User: The target is an antitoxin Xre-like helix-turn-helix domain-containing protein from Alteromonadaceae: MTRHDRTVEQPEQFDTAQVAKTSLKVFFNICDKWGLNTDEALRLMGEPSRDTFTKWKQGGATKLTQDQLARVSITLGVYKALRLLFPTTEQAHGWINKPSTHFGGKPAREYFCIGNLTNMLDLRKYLDSVIHSN

The starting binder is a nanobody: QVQLQESGGGLVQAGGSLRLSCAASAALFSAFLSGWYRQAPGKERAAAAAAVDDDYTFAADSVKGRFTISRDNAKNTVYLQMNSLKPEDTAVYYCAALGLGYGVYFYWGQGTQVTVSS

Here is the predicted structure of the unmutated complex.
Amino acid sequence: MTRHDRTVEQPEQFDTAQVAKTSLKVFFNICDKWGLNTDEALRLMGEPSRDTFTKWKQGGATKLTQDQLARVSITLGVYKALRLLFPTTEQAHGWINKPSTHFGGKPAREYFCIGNLTNMLDLRKYLDSVIHSN
Amino acid sequence: QVQLQESGGGLVQAGGSLRLSCAASAALFSAFLSGWYRQAPGKERAAAAAAVDDDYTFAADSVKGRFTISRDNAKNTVYLQMNSLKPEDTAVYYCAALGLGYGVYFYWGQGTQVTVSS
């Protein structure tokens, strides 16, 4: 680490409670934009207890595991990719709910919200490939 | 290397306004989350405002209606417009972003001092 490197924060400089609260607030807002129900959001986050999930919604998180942070990151990556691919927010927010040939005629939401990391990463990688193909 | 650089802090009288700027590298500006945190003397760093995109922003209850976060995609810059400033708004203000890699990193700037005098 150099003294001017701000791209990676050391653990002792990292406000883990503020990271957790901000990450979850964004995650829940994305879930709302996509119209996800509570069970879907639980699966995306690796199925924490319902008591933990309720605490998170109330802004009471103090720390997320690396797995949970990765799940937020993948979800946000999908959101940002859709915002890049579509000219309107309505189209971007709606796409996950529409039938997709790539997912066998079913909405990507069904595939993504199974909640295993492989499926979540597959959707993110698919959207990245669509962006790069133009 | 991704970087965040805050500017626009300073001394202002109560009731005044300041606009903070956060210049981000292109890689970090493409990160999904930008936000402003502040740390008053003797207090923990706390969120002041954050944005997912132009349509969804969040503000702490103490600053709602007074602080507005916005983005300028052409300049890779995030702004915090602070109006009706109060002495209790005195703090170091930090720009922050949550990185979107296959790892997750939370990035901070160096901070900019805002001092609101009575």
């Amino acid at each position: 680490m150099t003294r001017h490197d701000r791209t990676v924060e050391q653990p002792e400089q990292f406000d883990t409670a503020q990271v957790a609260k901000t990450s979850l607030k964004v995650f829940f807002n994305i879930c709302d934009k996509w119209g996800l129900n509570t069970d879907e959001a639980l699966r995306l986050m690796g199925e924490p207890s319902r008591d933990t999930f309720t605490k998170w919604k109330q802004g009471g998180a103090t720390k997320l595991t690396q797995d949970q942070l990765a799940r937020v990151s993948i979800t946000l990556g999908v959101y940002k990719a859709l915002r890049l691919l579509f000219p309107t927010t309505e189209q971007a927010h709606g796409w996950i709910n529409k039938p997709s040939t790539h997912f066998g005629g079913k909405p990507a939401r069904e595939y993504f919200c199974i909640g295993n990391l492989t499926n979540m990463l597959d959707l993110r990688k698919y959207l990245d490939s669509v962006i790069h193909s133009n | 290397q991704v970087q965040l650089q805050e500017s626009g802090g300073g001394l202002v009288q109560a009731g005044g306004s300041l606009r903070l700027s956060c210049a981000a590298s292109a890689a970090l500006f493409s990160a999904f989350l930008s936000g402003w945190y502040r740390q008053a003397p003797g207090k923990e760093r706390a969120a002041a405002a954050a944005a997912v995109d132009d349509d969804y922003t969040f503000a702490a209850d103490s600053v709602k209606g007074r602080f507005t976060i916005s983005r300028d995609n052409a300049k890779n810059t995030v702004y915090l417009q602070m109006n009706s400033l109060k002495p209790e708004d005195t703090a170091v203000y930090y720009c922050a972003a949550l990185g979107l890699g296959y790892g997750v990193y939370f990035y901070w700037g160096q901070g900019t001092q805002v001092t609101v005098s009575s």

Where does it sit?

Reply: It lies against target helices, where V19, V26 and L76 offer nonpolar surface and K33, K80 and R83 carry positive charge. Both chains are numbered sequentially, without an antibody scheme. All structures and binding outcomes here are computed, not measured.

User: The first trial changes the binder's CDR1: F to D at position 32 and L to I at position 33. F32 rests against the target's L76 and K80, and L33 against V26. What happens?

Reply: Computed binding goes up, and this design becomes the incumbent, the best so far. In a shifted pose, D32 keeps L76 and gains a salt bridge and backbone hydrogen bond with the target's K80, while I33 reaches T22 as well as V26. Charge pairing or closer packing could help, but neither substitution is isolated.

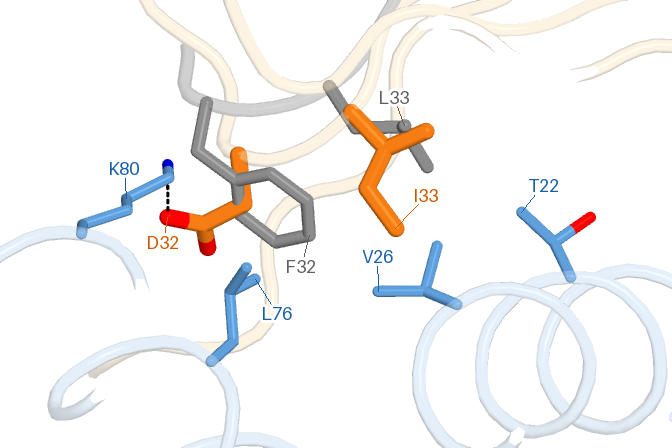
F to D at position 32 and L to I at position 33 appear by target T22, V26, L76 and K80, with old side chains gray, new ones orange and target residues blue. Only one of the repeated predictions is pictured each time, with dashes for its possible hydrogen bonds; the text follows the consensus of the predictions, so the two can differ.

User: What about F to S at position 29, a CDR1 residue with no steady target contact?

Reply: Computed binding goes down. S29 makes no steady contact either, so the contacts do not explain it. The ring may support the loop's shape.

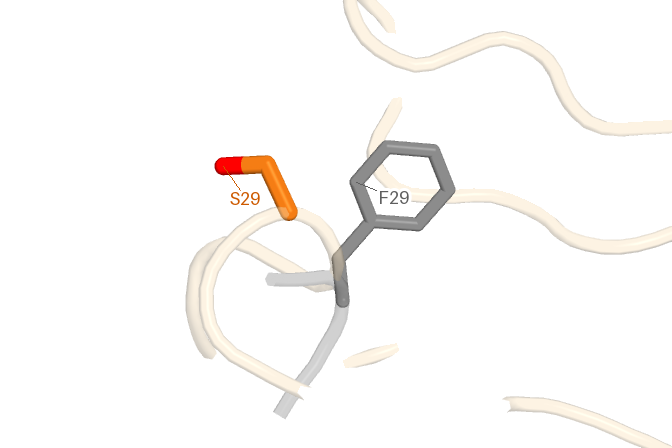
F to S at position 29 is shown, with no target residue close enough to draw.

User: In CDR2, D53 forms a salt bridge with the target's R83. How does D to L at position 53 fare?

Reply: Computed binding drops sharply, and the prediction cannot place the binder reliably. Leucine cannot pair with arginine, so the loss probably reflects the missing charge.

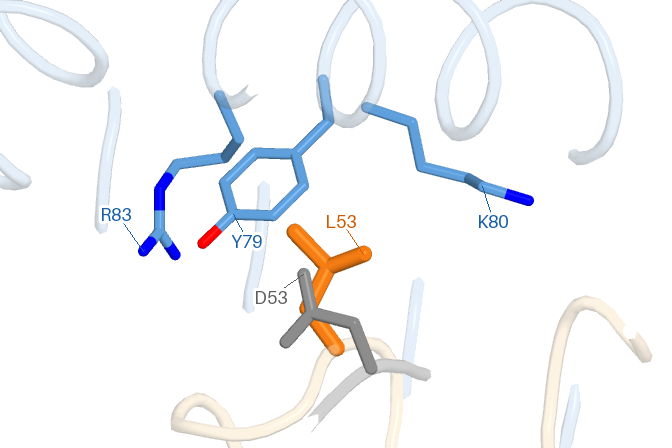
D to L at position 53 is shown with target Y79, K80 and R83.

User: Next is G to R at position 101, in CDR3, where glycine has no lasting contact.

Reply: Computed binding goes up greatly, making this the incumbent. R101 lies along the target's L76, G77 and K80. Its long side chain probably covers unused surface, outweighing the like charge of K80. The binder's D53 gains a hydrogen bond to Y79, though D32 loses its salt bridge.

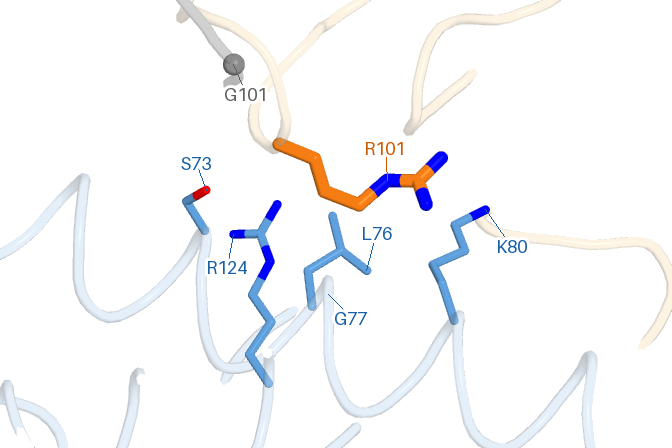
G to R at position 101 is shown with target L76, G77 and K80.

User: Now take D to E at position 32 with D to N at position 55. D32 touches the target's L76 and has a backbone hydrogen bond with K80; D55, in CDR2, pairs with R83 and touches T89.

Reply: There is a large fall in computed binding. The pose shifts, E32 keeps only L76, and N55 merely grazes R83. Added length at 32, lost charge at 55 or both could be responsible.

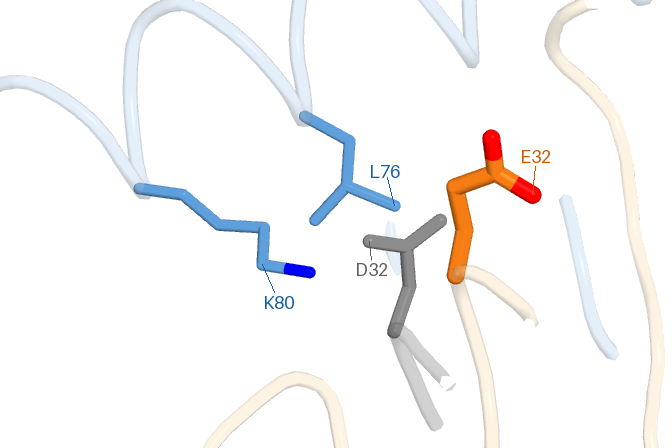
D to E at position 32 is shown with target L76 and K80.

User: And F to H at position 106? This CDR3 ring sits against the target's Q18 and V19.

Reply: Computed binding holds about steady, so the incumbent stays. H106 touches the target's F14 and V19, suggesting that a more polar ring serves about as well.

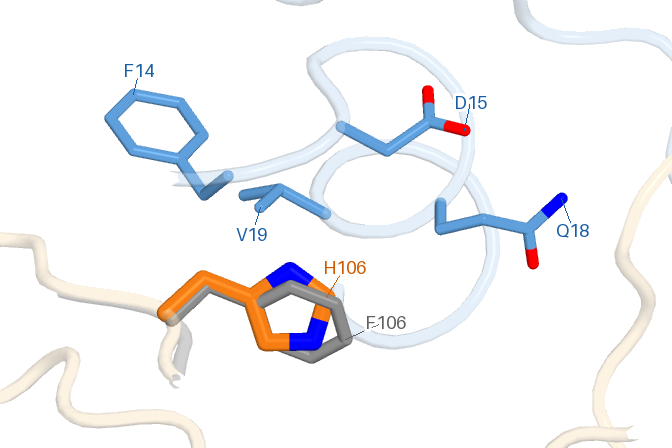
F to H at position 106 is shown with target F14, Q18 and V19.

User: L100 in CDR3 contacts the target's S23 and L76, with a backbone hydrogen bond to S73. What does L to F at position 100 do?

Reply: It sends computed binding far down. The pose moves, F100 only brushes S73, and the binder's R101 leaves L76 and G77. The ring is probably too bulky for this spot.

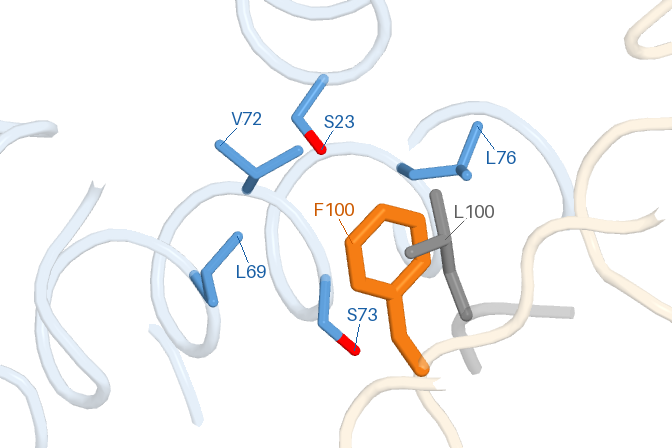
L to F at position 100 is shown with target S23, S73 and L76.

User: Consider D to Y at position 32 with D to V at position 53. D32 meets the target's L76 and K80; D53 hydrogen-bonds to Y79 and pairs with R83.

Reply: Computed binding goes down steeply. In an altered pose, Y32 lies against the target's L76, G77 and K80, while V53 scarcely reaches K80 and R83. Losing the acid at 53 is a likely cause, though tyrosine may contribute.

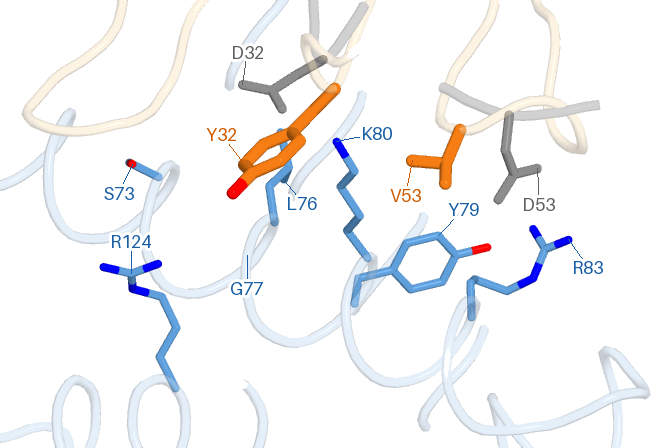
D to Y at position 32 and D to V at position 53 are shown with target L76, Y79, K80 and R83.

User: What about D to E at position 32 alone, starting from the same L76 and K80 contacts?

Reply: Computed binding goes down. E32 keeps the target's L76 but loses the hydrogen bond with K80, and the pose shifts. The charge is unchanged, so the shorter acid seems to fit better. The larger fall in the earlier pair suggests that asparagine at 55 carries its own cost.

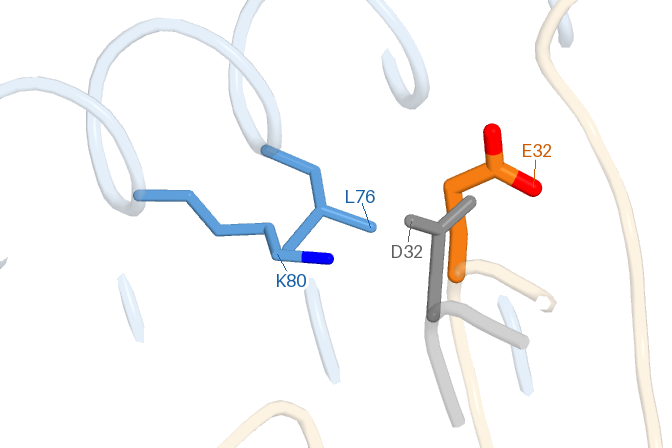
D to E at position 32 is shown with target L76 and K80.

User: Next come F to L at position 58 and R to Y at position 101. F58, in CDR2, rests on the target's K25 and V26, and R101 on L76, G77 and K80.

Reply: The pair lowers computed binding substantially. L58 keeps its neighbors and adds N29, whereas Y101 abandons arginine's patch for the target's R124. That departure may matter more, but the effects are not separated.

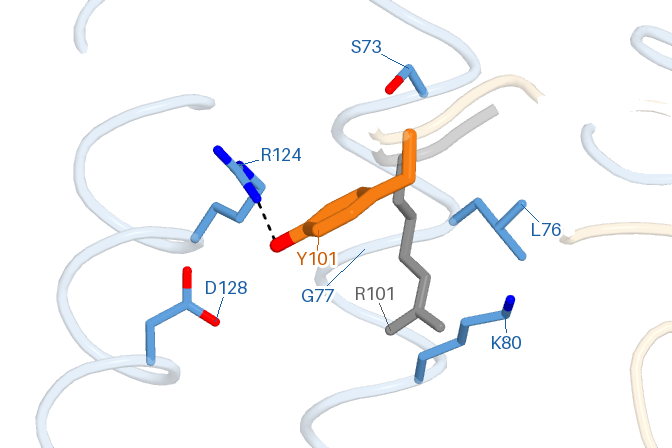
R to Y at position 101 is shown with target L76, G77, K80 and R124.

User: How about D to N at position 53 with F to Y at position 58? D53 holds the target's Y79 and R83, and F58 touches K25 and V26.

Reply: Computed binding falls a long way. N53 only skims the target's Y79, K80 and R83, and Y58 keeps just K25. Both the lost charge and the added hydroxyl could hurt.

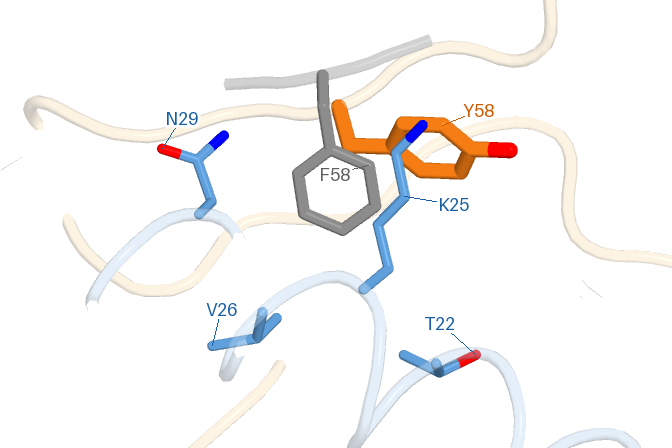
F to Y at position 58 is shown with target K25 and V26.

User: And F to N at position 58 alone, replacing that ring against K25 and V26?

Reply: Computed binding goes down heavily. N58 has no lasting target contact, and the pose changes. A small polar amide probably cannot cover the valine and the lysine's carbon chain as phenylalanine does.

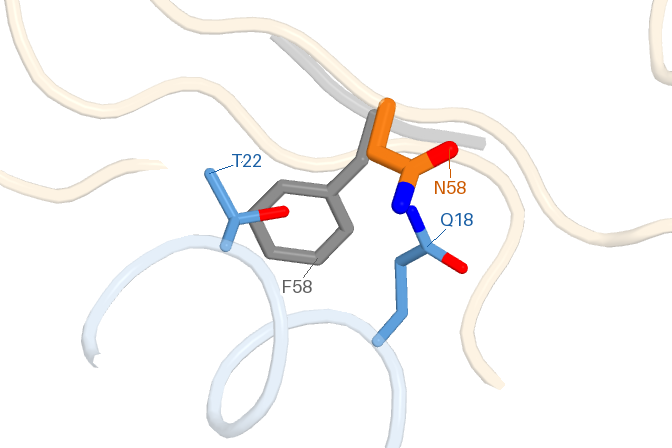
F to N at position 58 is shown with target Q18 and T22.

User: Now Y to Q at position 56 joins R to P at position 101. Y56, in CDR2, hydrogen-bonds to the target's N29 and V26 backbone and touches K33 and Y79. R101 covers L76, G77 and K80.

Reply: Computed binding declines. The pose shifts, Q56 retains only the target's Y79, and P101 just grazes S73. Both positions give up contact, so either could account for it.

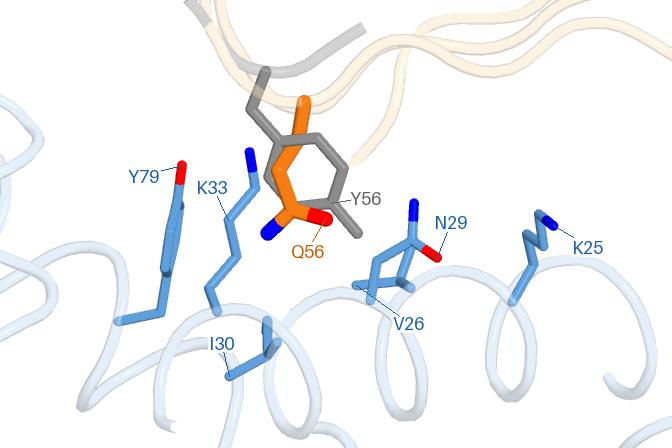
Y to Q at position 56 is shown with target V26, N29, K33 and Y79.

User: What about Y to V at position 56, where tyrosine meets the target's V26, N29, K33 and Y79?

Reply: Computed binding goes up strongly, and this becomes the incumbent. V56 touches the target's N29 and Y79 without tyrosine's hydrogen bonds. Nearby, the binder's D54 gains a salt bridge to R83, and D55 a backbone hydrogen bond with K33. A compact nonpolar residue may let the acidic loop settle closer, although the binder's D32 and V52 lose their hydrogen bonds with K80.

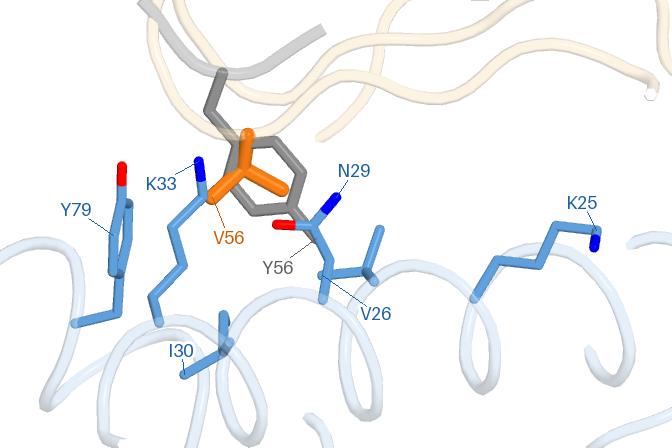
Y to V at position 56 is shown with target V26, N29, K33 and Y79.

User: Take D to N at position 53 by itself. D53 still engages the target's Y79 and R83.

Reply: A steep drop in computed binding follows. N53 makes no steady contact, and the binder's D54 and D55 lose salt bridges to R83 and K33 respectively. Asparagine is nearly aspartate's shape, so the charge probably anchors the loop.

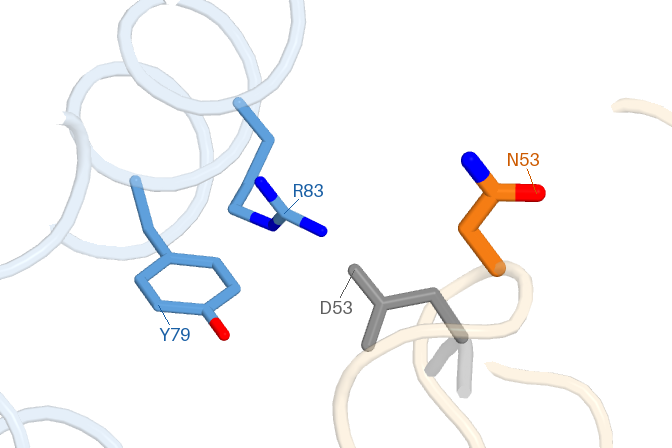
D to N at position 53 is shown with target Y79 and R83.

User: In CDR3, what about L to F at position 98 with F to A at position 106? L98 touches the target's V19 and T22, and F106 touches F14, D15, Q18 and V19.

Reply: Computed binding is essentially unchanged, and the incumbent remains. F98 keeps leucine's contacts, while A106 hardly reaches V19. The ring at 106 seems dispensable, unless the larger residue at 98 compensates.

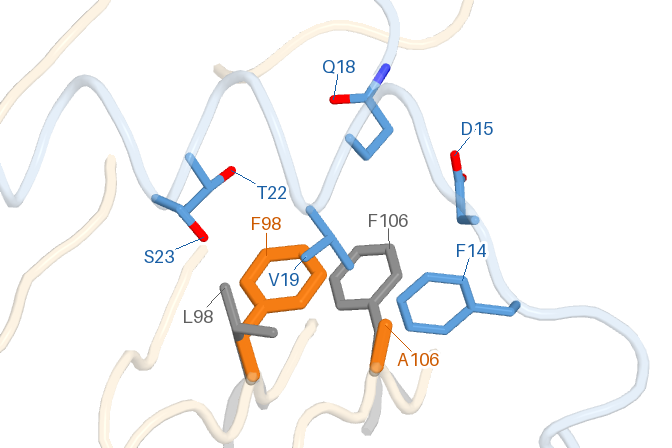
L to F at position 98 and F to A at position 106 are shown with target F14, D15, Q18, V19 and T22.

User: And V to D at position 56, where valine lies against the target's N29 and Y79?

Reply: Computed binding goes down markedly, even though D56 forms a salt bridge with the target's K33 and a hydrogen bond to Y79. The binder's D53 loses its own hydrogen bond to Y79. Another acid may compete with its neighbors while removing useful nonpolar contact.

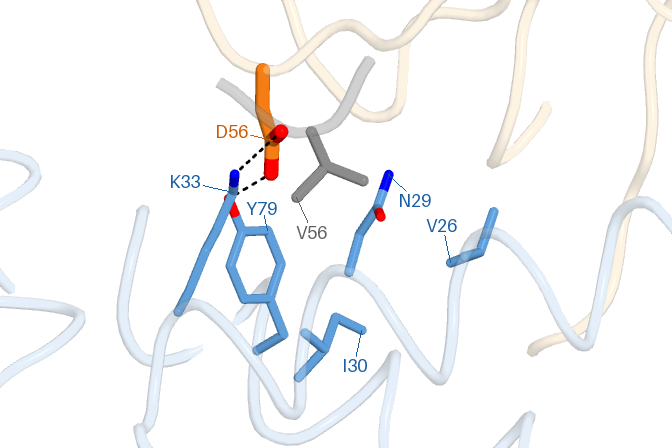
V to D at position 56 is shown with target N29, K33 and Y79.

User: How does L to R at position 100 fare? L100 touches the target's S23 and has a backbone hydrogen bond to S73.

Reply: Computed binding plunges. R100 finds no stable contact, and the pose shifts. As with phenylalanine, a larger side chain probably does not fit, and this one also brings positive charge toward a basic surface.

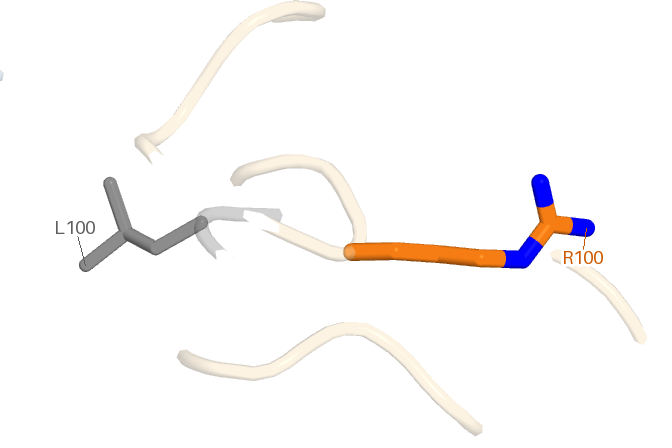
L to R at position 100 is shown, with no target residue close enough to draw.

User: Which design is best overall?

Reply: The incumbent carrying D32, I33, V56 and R101. Its computed binding is far above the starting binder's, and its interface is predicted with confidence: QVQLQESGGGLVQAGGSLRLSCAASAALFSADISGWYRQAPGKERAAAAAAVDDDVTFAADSVKGRFTISRDNAKNTVYLQMNSLKPEDTAVYYCAALGLRYGVYFYWGQGTQVTVSS

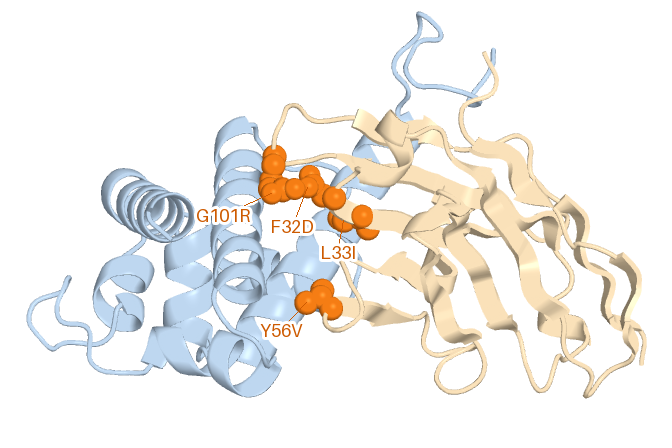
The whole final complex shows the target in pale blue, the binder in pale orange and the side chains that differ from the start as orange spheres.

User: What does this target want from a binder?

Reply: The predictions favor an acidic CDR2 facing the target's Y79, R83 and K33. D53 has the clearest support, since every design replacing it falls sharply, with D54 and D55 adding salt bridges. Beside them, they favor compact, nonpolar valine at 56 and phenylalanine at 58, against the target's K25 and V26.

In CDR3, they favor leucine at 100, by the target's S23 and S73, and arginine at 101, along L76 and K80. In CDR1, they prefer aspartate to glutamate at 32, while I33, against T22 and V26, is never tested alone. Position 106 appears tolerant.

They disfavor neutralizing 53, enlarging 100, adding an acid at 56, putting a small polar residue at 58, and replacing F29 with serine, even though F29 makes no steady contact with the target.